A binder for actinorhodin polyketide synthase, from Actinomycetes, faced a mixed chemical problem. The site, mostly helical with adjoining loops, set charged and amide side chains beside leucines, an isoleucine and a glycine. A partner had to cover the nonpolar patches without stranding the polar groups, which give up water on being buried.

The target sequence, possibly one domain of the enzyme, was: MSEQQFTRSDLTRILLEGAGAEEGVDLNGDILDADFEELGYESLALLETGGRIEREYGISLDDTALTDVHTPRQLIELVNGQLLAAA

The starting binder, a nanobody of 126 residues, was: DVQLVESGGGLVQAGGSLRVSCAASGRTSDISIMGWFRQAPGKEREFVAAIGWSTGGTYYADSVKGRFTISRDSAKNTVYLQMNSLKPEDTAVYYCAAIDIDGSGRGDLGDNADYWGQGTQVTVSS

Predicted starting complex, target first:
């Protein structure tokens, strides 16, 4: 595990590799506190994104914790918390 | 930049309790996770506990689960670590730490966090 942190750039890359960006959404813009659904990411896309994170970072993301995540900020928080606990 | 200041360390007898605090100032809106690491003499720094800045989710090392409780006061940008049932092996310098939402992975005392406090000594006597 070479990386000990999960950043906004990491999330943006993973979103683009998976579901991609919706029309009119700039993932490099001010999106941290926008609801994922407002950004065009539905529940299935979020589960897919979570799965990609688990595989890349070697951590487990509880499905219950993922259902409570509504914004990019919250997801980044969750992933960093799990990375710290797994270290 | 974020500045972290610890307080509340000290000497306590085994079985006792102690609460340490960490106040954050500066660009605190960029904090993702805030928490605690500790380092005993001759040992590597180890994770203790962390709390999500916006969600309030908590994370603990196995060695402290059930004995330590992390909490936050978002109005004061402060995180607390309540340490109960203290043991001599809990003796260490406790460092407050924070992960930036845009962090580079360039922690000053390691690769685990972007910002570090100066540390506060906790000594548990037998």
């Amino acid at each position: 595990m070479s990386e000990q942190q999960f950043t906004r750039s990491d999330l943006t890359r993973i979103l683009l590799e998976g579901a991609g960006a919706e029309e009119g959404v700039d993932l490099n813009g001010d999106i941290l506190d926008a609801d994922f659904e407002e950004l065009g990411y539905e529940s299935l896309a979020l589960l897919e994104t979570g799965g990609r994170i688990e595989r890349e970072y070697g951590i487990s993301l509880d499905d219950t914790a993922l259902t409570d995540v509504h914004t990019p900020r919250q997801l980044i928080e969750l992933v960093n918390g799990q990375l710290l606990a797994a270290a | 930049d974020v500045q972290l200041v610890e307080s509340g360390g000290g000497l306590v007898q085994a079985g006792g309790s102690l609460r340490v605090s960490c106040a954050a100032s500066g660009r605190t809106s960029d904090i993702s996770i805030m928490g605690w690491f500790r380092q005993a003499p001759g040992k590597e720094r180890e994770f203790v506990a962390a709390i999500g800045w916006s969600t309030g989710g908590t994370y603990y090392a196995d060695s402290v689960k059930g004995r330590f409780t992390i909490s936050r006061d978002s109005a004061k940008n402060t995180v607390y670590l309540q340490m109960n049932s203290l043991k001599p092996e809990d003796t260490a310098v406790y460092y407050c730490a924070a992960i930036d939402i845009d962090g580079s992975g360039r922690g000053d005392l390691g690769d685990n966090a972007d910002y570090w406090g100066q540390g506060t000594q906790v000594t548990v006597s037998s």

Every structure and every effect on binding described here was predicted by computation, not measured. Residues are numbered sequentially along each chain rather than by an antibody scheme.

In the starting model, the binder's CDR2 loop gathered around target E77, with hydrogen bonds from W53, S54 and T55. I33 in CDR1 and the framework residues F37 and F47 lay against the helix carrying target N80, G81, L84 and A85. In CDR3, I101 rested on target L32, R73 and I76, and D102 formed a salt bridge with target R8. Each mutant was built from the current lead, the best design up to that point, and compared with it.

The first mutant combined I99->M and G103->S in CDR3. I99 had rested against target N80 and L84, while G103 only grazed target Q5 and T7. Interaction with the target was predicted to be favoured, and this mutant became the current lead. M99 kept both contacts and added target Q5, to which S103 also formed a hydrogen bond, although the binder's S29, S32 and F37 lost contacts. A longer, flexible side chain and a new hydroxyl could each have helped to engage the glutamine, and their shares could not be separated.

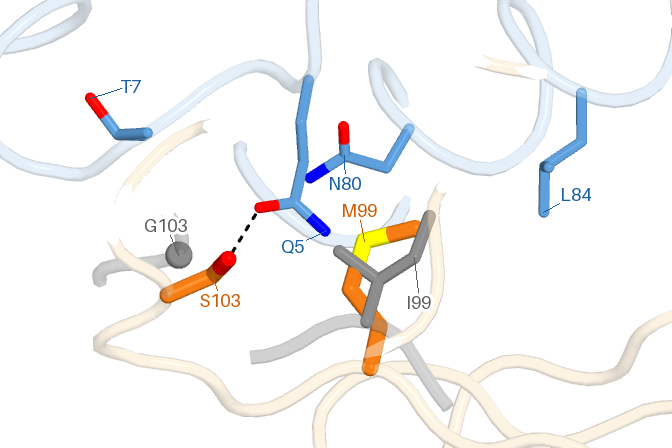
I99->M and G103->S beside target Q5, T7, N80 and L84, with old side chains in gray, new ones in orange and target residues in blue. Each close-up shows one of several predicted models, with close polar atoms joined by dashes; some don't hold up in repeat predictions, and the text doesn't count them.

S29->G in CDR1 was paired with G107->S in CDR3. S29 had brushed target R73, and G107 had shared a backbone hydrogen bond with target E3. So edited, the binder was expected to bind about as strongly, and the current lead stood. G29 of the binder made no lasting contact and S107 only skimmed target E3, suggesting that neither original interaction was worth much.

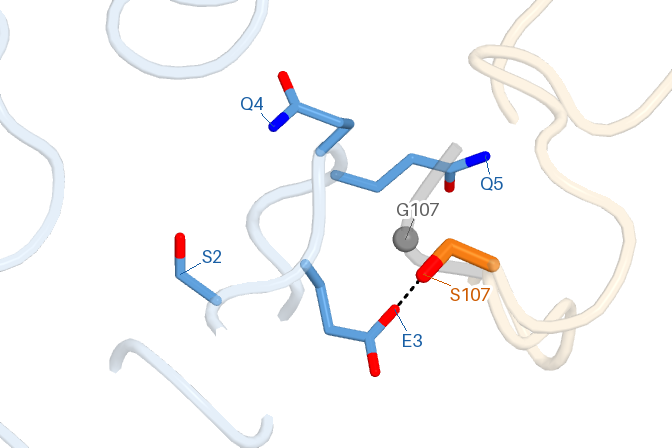
G107->S near target S2, E3, Q4 and Q5.

Next came G107->K and D111->Q, replacing the glycine bonded to target E3 and a CDR3 aspartate with no regular partner. The prediction was steady binding, and neither was kept. K107 lightly touched target Q5, and Q111 target E3. The shift toward positive charge produced no salt bridge with that glutamate, which may be why it brought no gain.

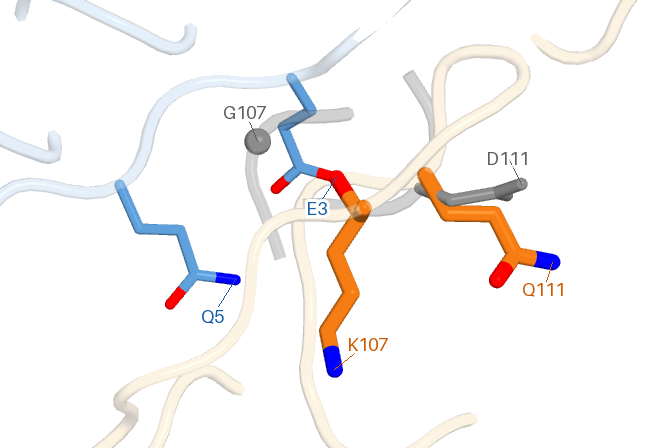
G107->K and D111->Q near target E3 and Q5, with the old binder laid onto the new pose.

G107->N then altered the same glycine alone. Under this variant, the modelled interaction was essentially unaffected, leaving the current lead in place. N107 had no persistent target contact, so the backbone bond to target E3 again appeared dispensable.

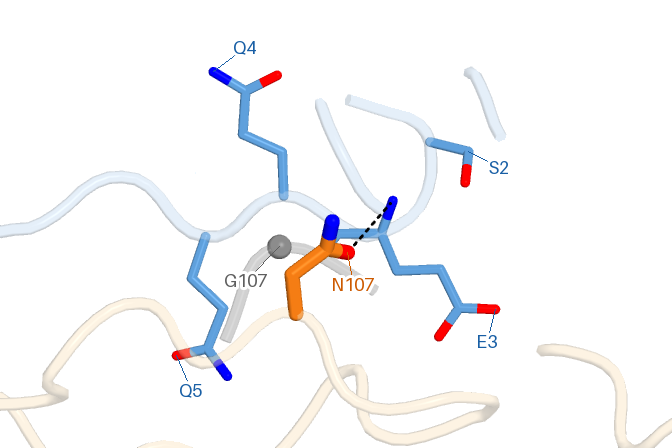
G107->N near target S2, E3, Q4 and Q5.

In CDR2, G52->L put a branched side chain where glycine had scarcely reached target E77. The mutant was predicted to bind about as strongly as the current lead and was set aside. L52 settled against target E77 and L78, and the binder's S32, I33 and Y59 gained contacts, but T55 lost its hydrogen bonds and packing with target E77. New nonpolar contact seemed to have been bought at the price of polar bonds.

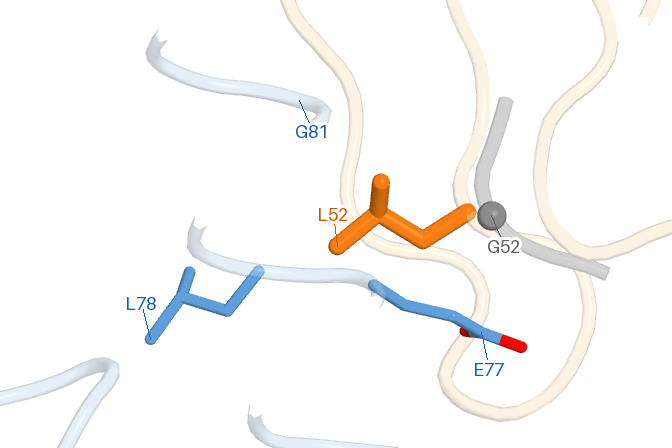
G52->L beside target E77, L78 and G81.

S54->P was combined with I101->L. S54 had bonded to target E77 through both backbone and side chain, and I101 had lain against target L32, R73 and I76. Introducing the pair gave far looser predicted binding, and it was dropped. No reliable pose emerged, so there were no new contacts to read. Proline lacks a backbone NH to donate, and leucine branches differently from isoleucine, so either might have spoiled the fit.

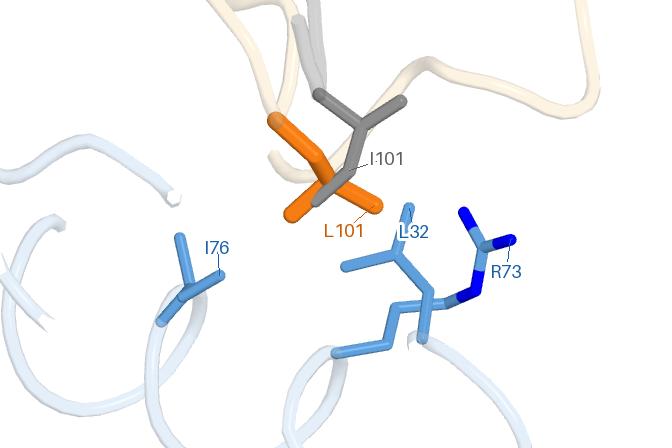
I101->L with target L32, R73 and I76.

D108->F replaced a CDR3 aspartate that had made only glancing contact with target M1 and S2. The computed interaction was disfavoured, and the aspartate stayed. F108 lay against target L84, while the binder's F47 lost target A85. Reaching the leucine may have disturbed the framework's existing fit on that helix.

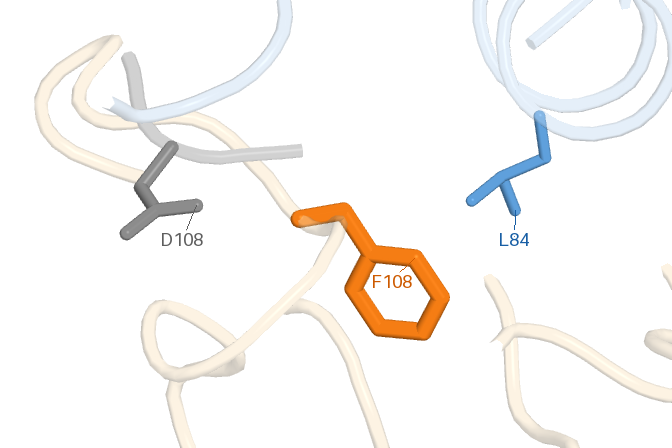
D108->F beside target L84, with the old binder laid onto the new pose.

S104->N changed a CDR3 serine on the fringe of target T7. With this substitution the binder was expected to hold the target about as strongly, and the current lead was retained. N104 was just as loosely associated with that threonine, as might be expected of one small polar group replacing another at the rim.

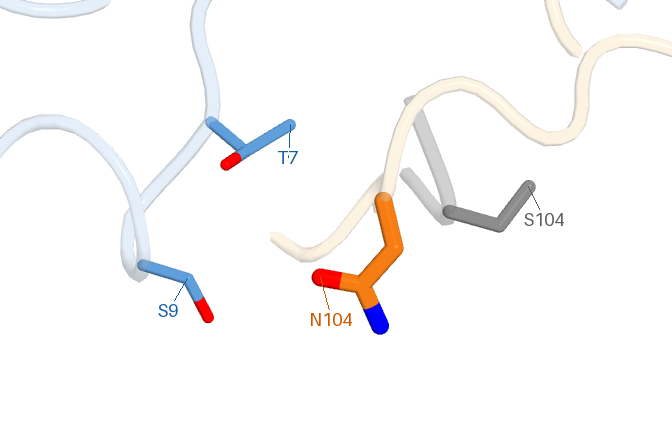
S104->N near target T7 and S9.

M99->N and D102->K altered the methionine lying on target Q5, N80 and L84 and the aspartate paired with target R8. The models showed far looser binding, and both were discarded. N99 merely brushed target Q5, K102 merely brushed target L32, and the binder's S103 lost its hydrogen bond. Lost packing and a positive charge placed near an arginine were both plausible causes.

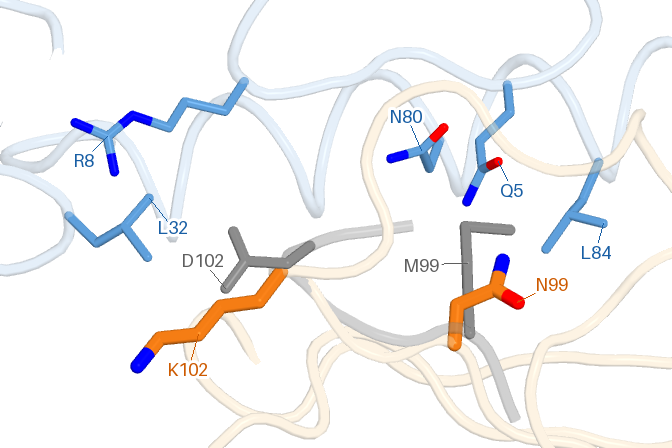
M99->N and D102->K with target Q5, R8, L32, N80 and L84.

M99->A, made alone, cut back the same side chain from target Q5, N80 and L84. Interaction was predicted to be strongly disfavoured, so methionine remained. A99 had no stable contact, the pose shifted, and the binder's I33 and F47 lost packing contacts while D102 lost its salt bridge. Position 99 apparently needed enough nonpolar bulk to seat the binder, which fitted the asparagine mutant too.

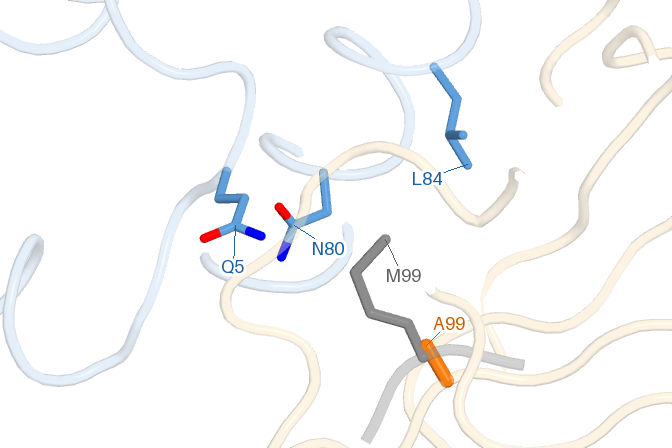
M99->A with target Q5, N80 and L84.

Y59->R in CDR2 was made together with S103->Y. The tyrosine had covered target G81 and Q82, and the serine had bonded to target Q5. The binder was computed to bind far less strongly, and the pair was rejected. It found no dependable pose, and this mutant could not distinguish the loss of one ring from the addition of another.

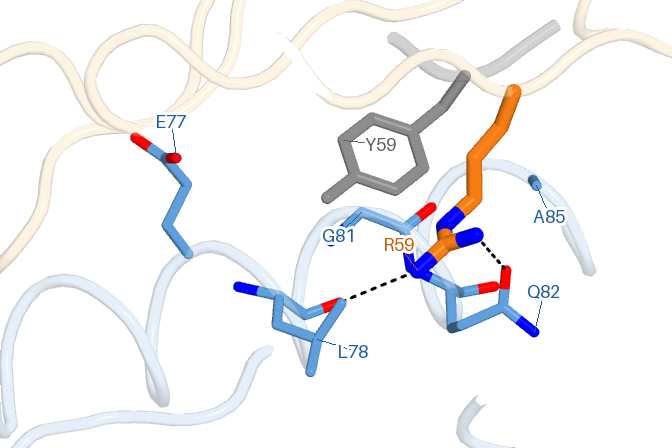
Y59->R with target E77, L78, G81, Q82 and A85.

Y59->L exchanged only the ring over target G81 and Q82 for an aliphatic group. Far looser binding was predicted, and tyrosine was kept. Again the complex could not be placed with confidence. Glycine leaves a flat spot on a helix that an aromatic ring can cover closely, and hydrophobicity alone seemed no substitute for that shape.

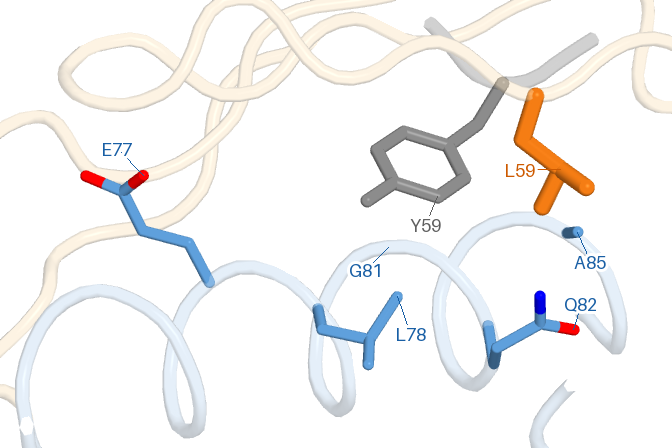
Y59->L with target E77, L78, G81, Q82 and A85.

S29->D accompanied W53->R. S29 had been at the edge of target R73, and W53 had bonded to target E77 through its backbone. The modelled interaction was about the same, and the current lead did not change. D29 remained marginal and R53 preserved the backbone bond, while the binder's S54 traded its side-chain hydrogen bond for packing on target R73. Position 53 probably tolerated so different a residue because its main chain made the contact.

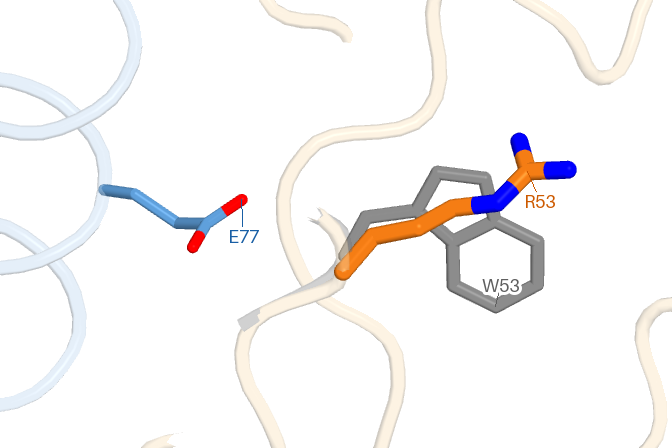
W53->R beside target E77.

S54->L removed a hydroxyl bonded to target E77, while S103->G removed the one bonded to target Q5. This binder was expected to bind less strongly and was not pursued. L54 kept the backbone bond and leaned on target R73 and Q74, G103 only grazed target Q5 and T7, and the binder's Y59 lost target Q82. The added packing apparently failed to repay these losses, though neither substitution could be blamed alone.

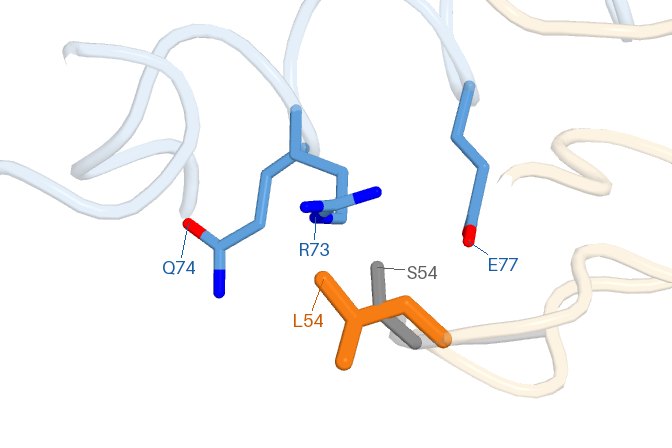
S54->L with target R73, Q74 and E77.

I33->L was joined by G107->N. I33 had sat on target E77 and N80, and G107 still held its backbone bond to target E3. Introducing both gave tighter predicted binding, and the mutant became the current lead. L33 extended the contact to target G81, N107 bonded to target Q5, and the binder's Y59 gained target L78, although S54 lost its side-chain bond. G107->N alone had been neutral, which pointed toward leucine fitting the helix better. However, the asparagine had found a partner only here, so the two may have acted together.

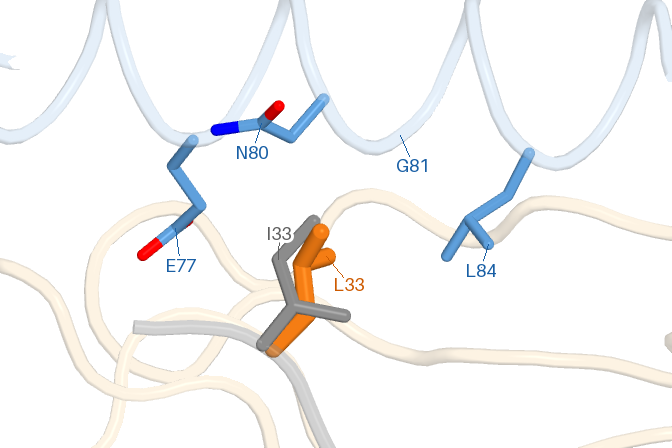
I33->L beside target E77, N80, G81 and L84.

Y59->R was then made alone, removing a ring that now spanned target L78, G81 and Q82. Under this variant, the computed interaction was strongly disfavoured, and the current lead stood. No credible pose formed. Arginine was thus damaging without any change at position 103, and its failure alongside leucine's supported a need for the flat aromatic side chain.

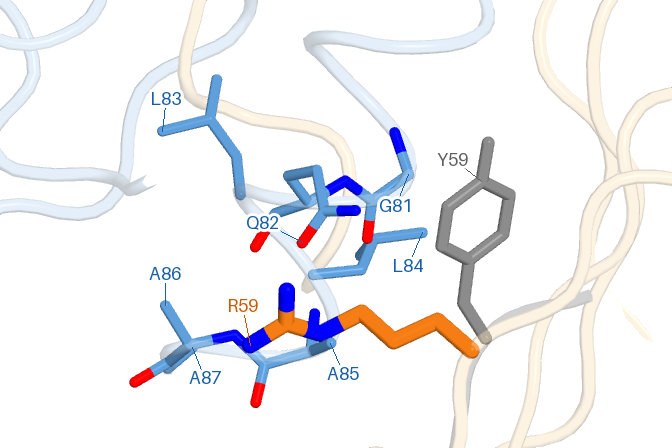
Y59->R with target G81, Q82, L84 and A85, the variant laid onto the earlier design's pose.

D100->G removed a CDR3 aspartate that had no consistent target contact. The binder was predicted to bind more strongly, and this became the current lead. G100 had no steady contact either, but the pose shifted. The binder's F37 and D114 met target M1, and N112 bonded to the backbone of target F6, while the D102 salt bridge and S103 hydrogen bond disappeared. Contacts at position 100 did not explain the gain, though glycine's flexibility or the removal of a charge may have let the loop settle differently.

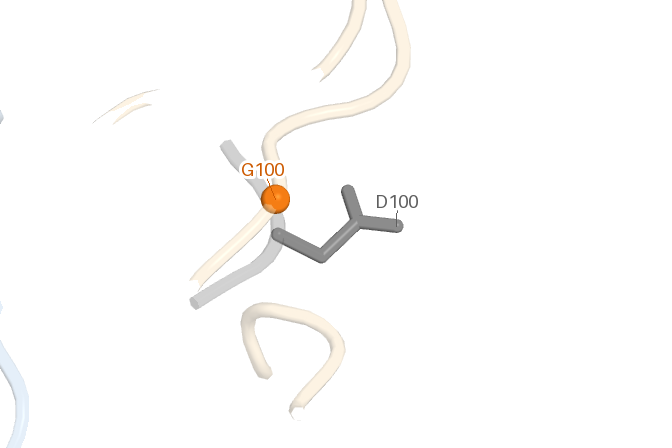
D100->G, with no target residue close enough to be drawn.

S29->Q and A97->F changed residues in CDR1 and CDR3 that had only brushed target R73 and M1, respectively. The models indicated steady binding, and neither was adopted. Q29 stayed peripheral and F97 scarcely reached target L84. The binder's F37 gained that leucine as D114 lost target M1, an apparently even exchange.

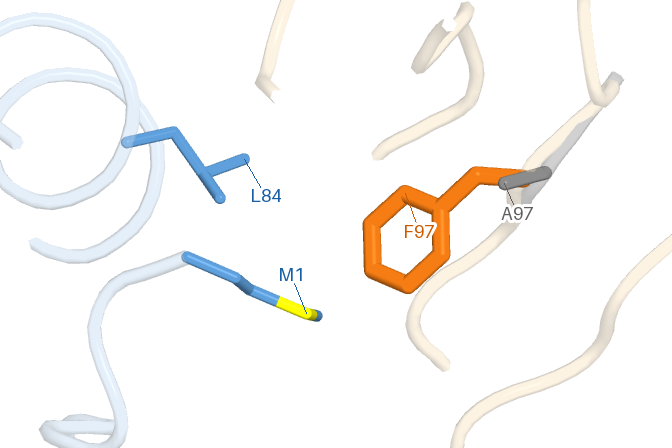
A97->F near target M1 and L84.

The best design overall carried I33->L, I99->M, D100->G, G103->S and G107->N. It had a confidently modelled interface and was predicted to bind far better than the starting nanobody.

Its sequence was: DVQLVESGGGLVQAGGSLRVSCAASGRTSDISLMGWFRQAPGKEREFVAAIGWSTGGTYYADSVKGRFTISRDSAKNTVYLQMNSLKPEDTAVYYCAAMGIDSSGRNDLGDNADYWGQGTQVTVSS

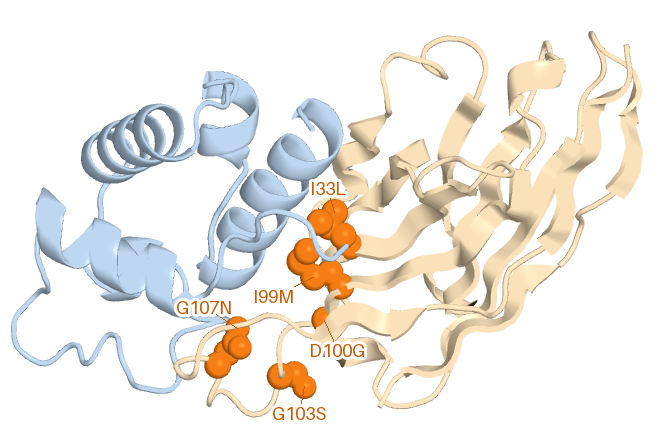
The whole final complex, with the target in pale blue, the binder in pale orange and side chains that differ from the start as orange spheres.

The predictions favoured a binder that fitted closely along the helix from target E77 to A85. The clearest requirements were tyrosine at binder position 59, over target G81 and Q82, and a sizeable nonpolar residue at 99, where methionine finally touched target M1, Q5 and N80. The binder's L33 covered target E77, N80 and G81, F47 covered target L84 and A85, and I101 rested on target L32 and I76, although none was tested alone. Target E77 was held by the backbone of binder residues 53 to 55 and the T55 hydroxyl, while the binder's N112 and D114 bonded to the target's N-terminal loop. Glycine was preferred to aspartate at binder position 100, even at the cost of a salt bridge, and positions 29, 53, 104 and 107 were tolerant of the changes tried.

The models argued against leucine or arginine at 59, a small or polar residue at 99 and phenylalanine at 108. Proline or leucine at 54, leucine at 101 and lysine at 102 were suspect, but had been tried only in pairs. Added bulk brought no predicted benefit where, as at 52 and 108, it displaced contacts that the binder already had.